The target is the ribosomal processing cysteine protease Prp from Furfurilactobacillus.

Target sequence: MIKVDISRNAKRQPVRFVMTGHAGAGDYGEDIVCAAASVLAITTVNALDEIAGVHPTISSDDDNGGFLEVVINDRNQAAETILATFILGMTQVAQKYTQFVTISDGHIN

Starting nanobody, numbered sequentially along the chain: QVQLVESGGGLVQAGGSLRLSCAASGFTVGDYLMAWYRQAPGKEREWVAAILSLDGSTKYADSVKGRFTISRDNAKNTVYLQMNSLKPEDTAVYYCYVSIDGKYWGQGTQVTVSA

The predicted pose of the binder on its target:
Amino acid sequence: MIKVDISRNAKRQPVRFVMTGHAGAGDYGEDIVCAAASVLAITTVNALDEIAGVHPTISSDDDNGGFLEVVINDRNQAAETILATFILGMTQVAQKYTQFVTISDGHIN
Amino acid sequence: QVQLVESGGGLVQAGGSLRLSCAASGFTVGDYLMAWYRQAPGKEREWVAAILSLDGSTKYADSVKGRFTISRDNAKNTVYLQMNSLKPEDTAVYYCYVSIDGKYWGQGTQVTVSA
Repeated sequence: MIKVDISRNAKRQPVRFVMTGHAGAGDYGEDIVCAAASVLAITTVNALDEIAGVHPTISSDDDNGGFLEVVINDRNQAAETILATFILGMTQVAQKYTQFVTISDGHIN
Repeated sequence: QVQLVESGGGLVQAGGSLRLSCAASGFTVGDYLMAWYRQAPGKEREWVAAILSLDGSTKYADSVKGRFTISRDNAKNTVYLQMNSLKPEDTAVYYCYVSIDGKYWGQGTQVTVSA
């Protein structure tokens, strides 16, 4: 089970996303879902840097259980669009593959 | 210079408790996700617990949920692992971890749980 946690500020802007867990070795479909979630996250991190020119704080480790925390420090319109696209894509993956991916979207004080 | 120093390991009987500490320098605890890992003899290093940046939300490996608690004290720049209801299978070297511009590990502290 991959768990995706989205945190927003009081203005409902995304300020952090966290991915934990790992889709275990399983059927071909489970591997595809894990790959889709991972590519969405990795591409979003790269796009924030290379396309939006913002530099999130990234903490990650892929060993034994895997995690990724991305904290959005700086904001611009391109970063907002990239983050909205990430949330849209990850929500669609979670809605279609509920047994492999869950998403939580809340706010942080 | 990023540095992590673990302490608080030792020998304890099954069912006992220990509190590990990780003193950090060269960065501010709270700005980054901090984690505890452990490595038993002949096994791969495994993730145990994490405390998230910003709000200090916590995540745990299934094997330690309900028994271990990760916390931090930002004023002391220190992260803790409270280990309760210890079992012989918790015997390992415990490492503090942070990922900033690279991966940083402490030297480890030995925890031994006797039957």

All structures and binding effects here are computed rather than measured, so they may be mistaken.

Problem: The binder's Y32 in CDR1 rests against target T57, while its S57 in CDR2 and I100 in CDR3 only graze target R16 and I58, respectively. What do Y32->K, S57->Q and I100->L do together?

Solution: Predicted binding is improved, and this mutant becomes the baseline. K32 and L100 make no lasting contact, and Q57 brushes target D5 and R16. Elsewhere, binder W47 gains packing on target T20, binder L52 on target F67, and binder D62 forms a salt bridge with target K3. Target D61 loses a hydrogen bond from binder Y37 and packing from binder Y97. The benefit may come from the interface resettling, but no single change can be credited.

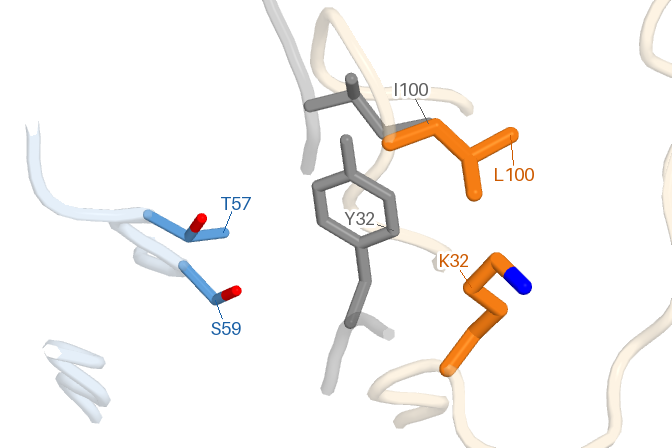
Y32->K and I100->L near target T57 and S59, with old side chains gray, new ones orange and target residues blue. Here and below, any dashes link polar atoms that lie close in one sampled model; the discussion ignores those that don't recur across predictions.

Problem: Binder L52 in CDR2 lies against target V18 and F67. How does L52->R fare?

Solution: The mutant is predicted to bind far worse, with no reliable placement on the target. Burying a charge against these nonpolar strand residues is probably costly.

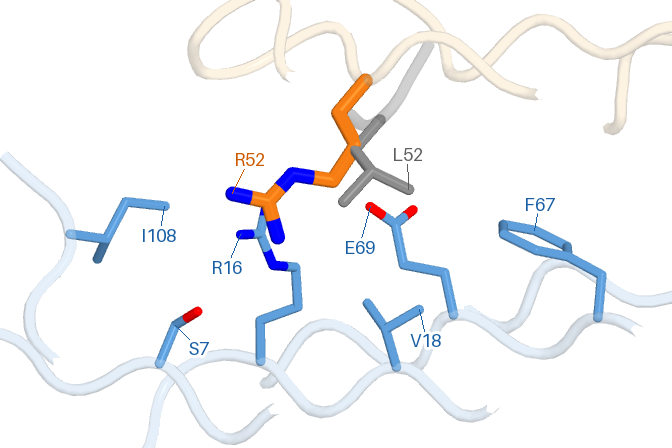
L52->R, overlaid on the baseline pose, with target R16, V18, F67 and E69.

Problem: Binder D55 in CDR2 forms a salt bridge with target R16 and touches target I108. What follows from D55->L?

Solution: The modelled interaction gets much weaker, and the pose becomes uncertain. Leucine might suit I108, but it cannot pair with arginine, which likely matters more.

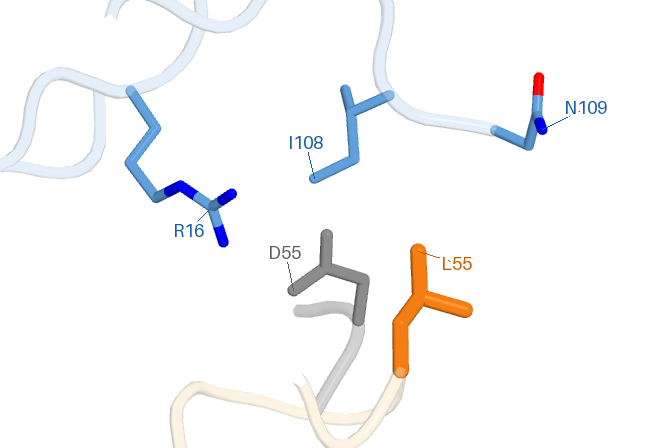
D55->L, overlaid on the baseline pose, with target R16, I108 and N109.

Problem: Binder K103 in CDR3 hydrogen-bonds to the backbone of target S60 and forms a salt bridge with target D62. What is the effect of K103->I?

Solution: Predicted binding is sharply reduced, leaving no dependable structure. Isoleucine can make neither bond and seems a poor match for this acidic loop.

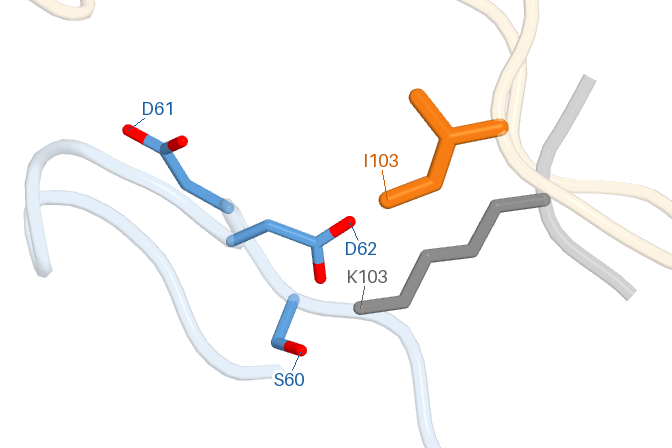
K103->I beside target S60, D61 and D62.

Problem: Binder Y97, at the base of CDR3, hydrogen-bonds to the backbone of target S60. What happens with Y97->E?

Solution: This is predicted to weaken binding greatly, and no clear pose emerges. Glutamate probably cannot replace tyrosine's long reach and hydroxyl donor, and nearby target D61 may repel it.

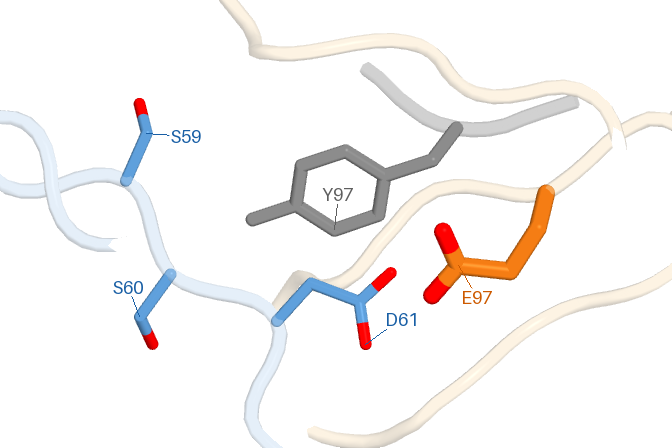
Y97->E beside target S59, S60 and D61.

Problem: What does D55->S do at the binder position that pairs with target R16 and touches I108?

Solution: Predicted binding again falls steeply, without a trustworthy pose. A small polar residue and a nonpolar one both fare badly here, which points to the missing negative charge.

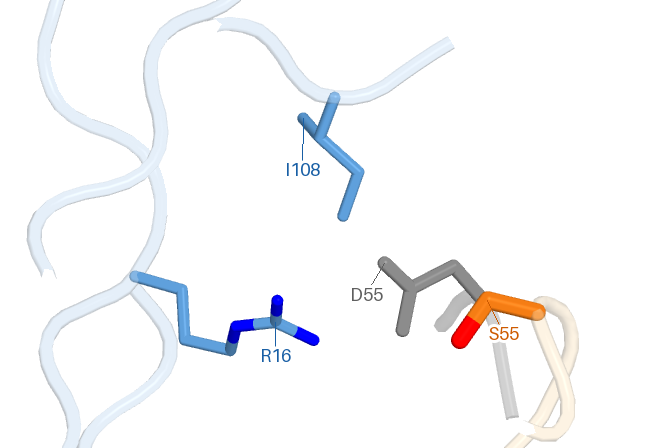
D55->S, overlaid on the baseline pose, with target R16 and I108.

Problem: Binder K59 in CDR2 forms a salt bridge with target D5, and binder Y97 bonds to the target's S60 backbone. Binder S99 in CDR3 packs against and hydrogen-bonds to target S59. How do K59->R, Y97->R and S99->W act together?

Solution: The modelled interaction becomes far weaker, and its geometry is unresolved. R59 keeps its charge, but tryptophan may crowd target S59, and the tyrosine is gone too. Their separate effects are unknown.

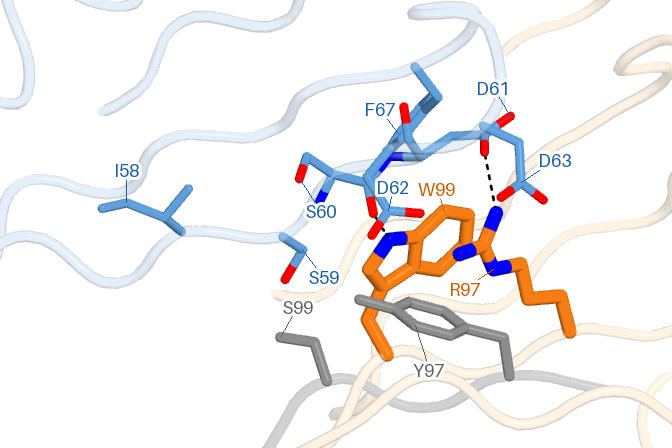
S99->W and Y97->R near target I58 through D63 and F67.

Problem: Binder Y97 reaches the target's S60 backbone with a hydrogen bond. What comes of Y97->S?

Solution: The mutant is predicted to bind much worse and cannot be placed with confidence. Serine keeps a hydroxyl but is presumably too short to deliver it, and lacks the ring's bulk.

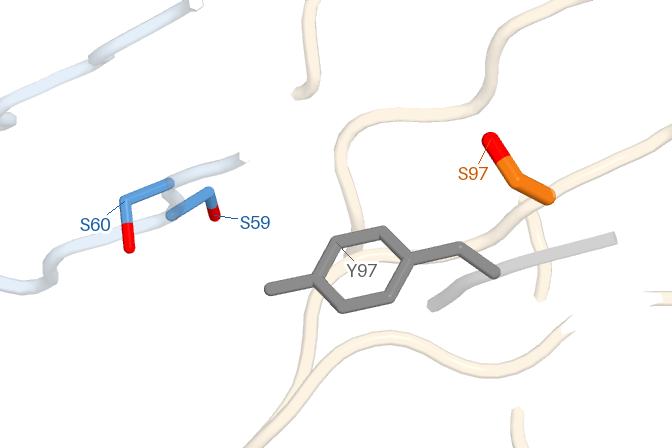
Y97->S with target S59 and S60.

Problem: Binder L33 in CDR1 packs against target S59, F67 and E69. In CDR2, binder A50 touches target F67, and binder L52 touches both V18 and F67. What results from L33->Q, A50->D and L52->F?

Solution: Predicted binding is heavily reduced, with no settled pose. Polar and charged groups beside F67, or a bulkier ring at binder position 52, could each spoil the nonpolar fit.

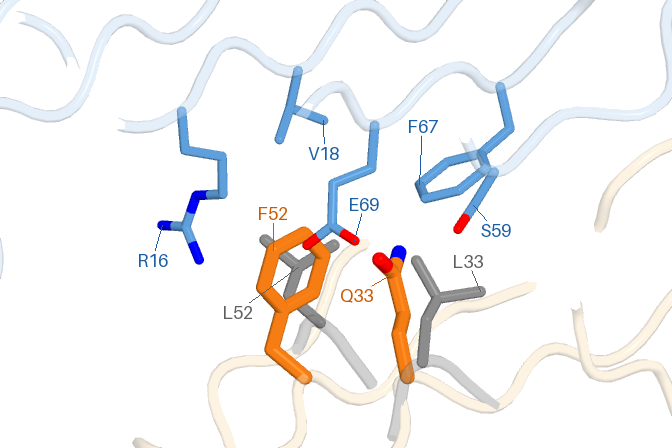
L33->Q and L52->F, overlaid on the baseline pose, with target V18, S59, F67 and E69.

Problem: In CDR2, binder L52 covers target V18 and F67. Binder S53 makes backbone hydrogen bonds with target R16 and E69, plus another hydrogen bond to E69. Binder L54 lies against target R16, V71 and I108. What about L52->H, S53->V and L54->I?

Solution: The trio is predicted to weaken binding severely, and the contacts cannot be read reliably. Histidine adds polarity, valine removes a hydroxyl, and isoleucine branches closer to the backbone. Any of these might unseat the loop.

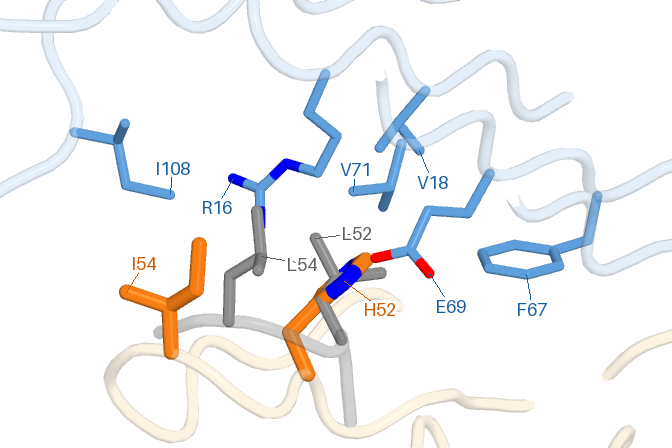
L54->I and L52->H, overlaid on the baseline pose, with target R16, V18, F67, V71 and I108.

Problem: Binder Q57 in CDR2 only skims target D5 and R16. What does Q57->M do?

Solution: The modelled interaction gets markedly weaker, with no credible pose. Such light contacts do not explain so large a drop, though a polar residue may suit these charged neighbours better.

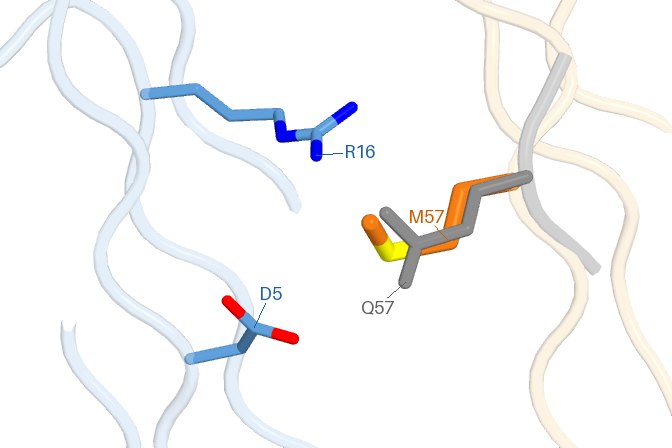
Q57->M near target D5 and R16.

Problem: Binder L33 sits against target S59, F67 and E69, binder S53 bonds to target R16 and E69, and binder Y97 bonds to target S60. How does the combination L33->F, S53->G and Y97->R fare?

Solution: It is predicted to bind far worse, and its position on the target is unclear. Losing the tyrosine may be enough, given the earlier single changes there. Extra bulk at 33 or a more flexible CDR2 could also contribute.

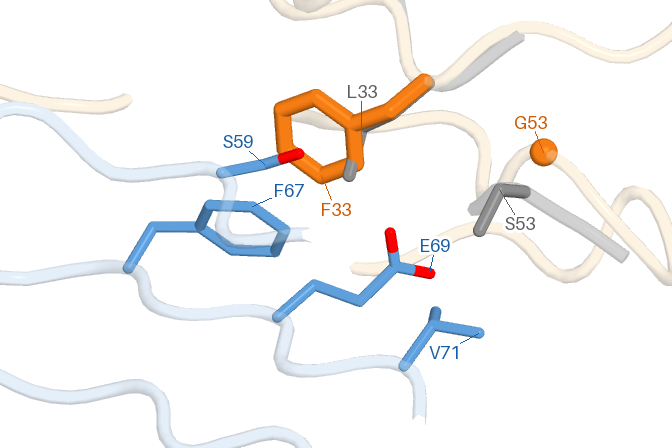
L33->F and S53->G, overlaid on the baseline pose, with target S59, F67, E69 and V71.

Problem: Binder S53 bonds to target R16 and E69, binder L54 packs on target R16, V71 and I108, and binder D55 pairs with R16 and touches I108. What follows from S53->D, L54->I and D55->N?

Solution: Predicted binding is greatly reduced, and no convincing pose remains. Asparagine lacks the charge for the salt bridge, consistent with the other changes at 55, while D53 may repel target E69. Neither explanation is tested alone here.

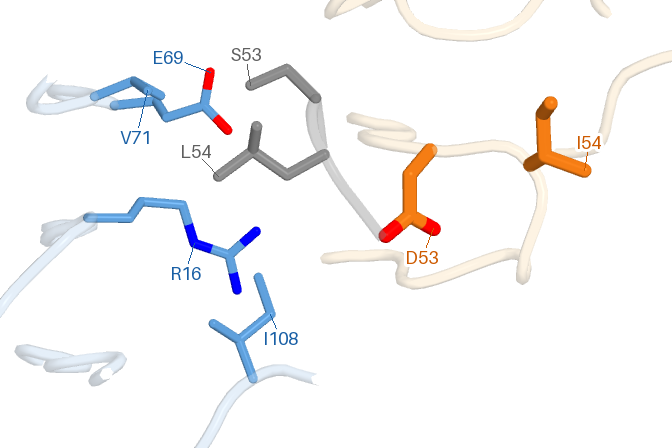
S53->D and L54->I, overlaid on the baseline pose, with target R16, E69, V71 and I108.

Problem: Binder S53 and L54 meet target R16, E69, V71 and I108, while binder Q57 grazes target D5 and R16. What is the effect of S53->R, L54->Y and Q57->S?

Solution: The modelled interaction weakens drastically, leaving the arrangement in doubt. Two larger side chains may overfill the space around target R16, although the changes cannot be separated.

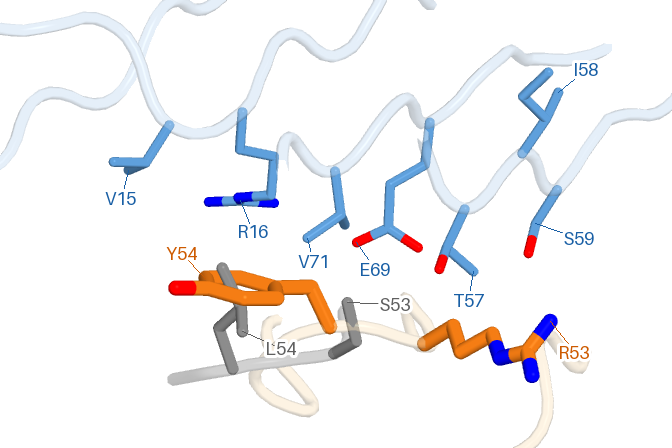
L54->Y and S53->R near target V15, R16, E69 and V71.

Problem: Binder L33 fits against target S59, F67 and E69. What happens with L33->Y?

Solution: This change is predicted to weaken binding substantially, and it yields no dependable pose. Together with the mutants carrying glutamine or phenylalanine here, it suggests that the site prefers a nonpolar side chain of leucine's size.

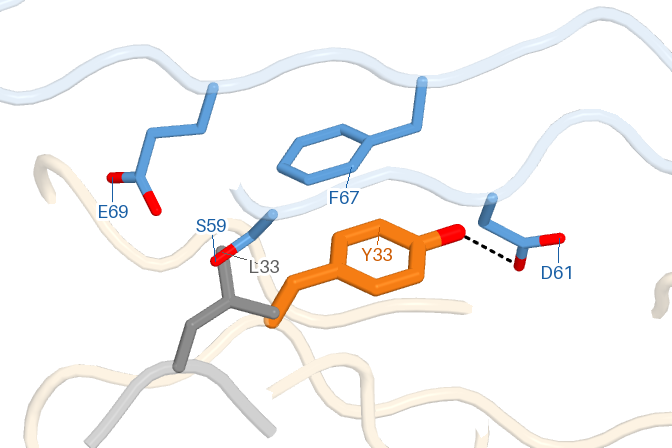
L33->Y with target S59, D61, F67 and E69.

Problem: Binder S99 in CDR3 packs against target S59 and hydrogen-bonds to it. What does S99->T do?

Solution: Predicted binding is greatly improved, and the change is kept. T99 retains the hydrogen bond, though not the packing. Binder Y37 gains a hydrogen bond to the backbone of target D61, and binder K103 adds another to target S60. Unlike tryptophan, threonine preserves a small hydroxyl-bearing side chain, and its branching may steady CDR3 beside the target loop.

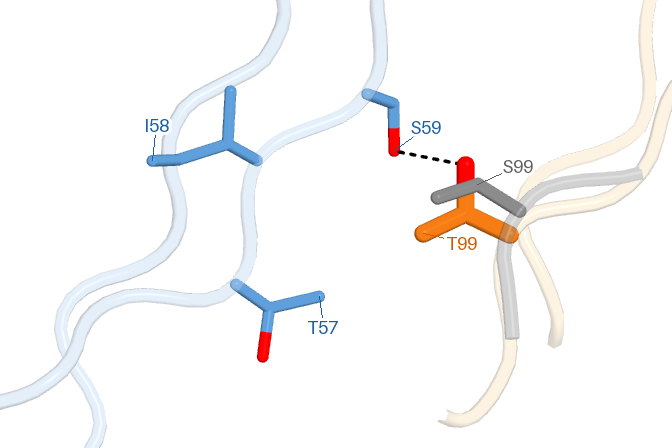
S99->T with target T57, I58 and S59.

The best design carries Y32->K, S57->Q, I100->L and S99->T. It is predicted to bind far better than the starting nanobody, with a confidently modelled interface.

Final sequence: QVQLVESGGGLVQAGGSLRLSCAASGFTVGDKLMAWYRQAPGKEREWVAAILSLDGQTKYADSVKGRFTISRDNAKNTVYLQMNSLKPEDTAVYYCYVTLDGKYWGQGTQVTVSA

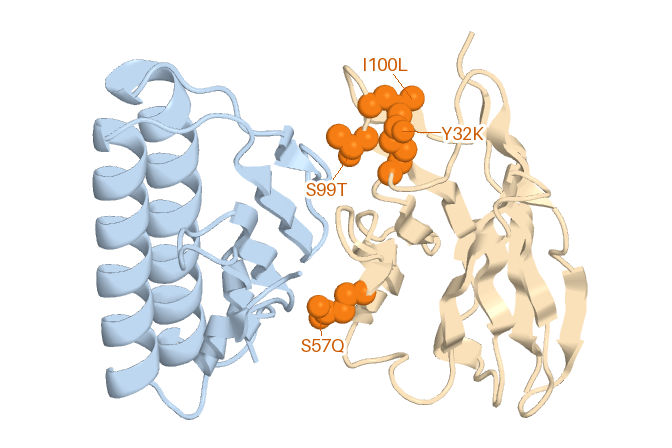
The final complex, with the target pale blue, the binder pale orange and the changed side chains as orange spheres.

The predictions favor a binder that covers the target's V18, T20 and F67 with closely fitting nonpolar side chains, here L33, W47, A50 and L52. In CDR2, they favor a small polar S53 at target E69, L54 against target V71 and I108, and an acidic D55 facing target R16. Binder K59 and D62 complement target D5 and K3.

Along the target's S59 to D62, the preferred binder residues are threonine at 99, tyrosine at 97 and lysine at 103. The framework also contributes, with binder Y37, R45 and W105 meeting target D61. The predictions argue against charge or aromatic bulk at binder positions 33 and 52, neutralizing D55 or K103, replacing Y97, and putting methionine at 57. Evidence for binder positions 50, 53, 54 and 59 is less direct, because they change only in combination.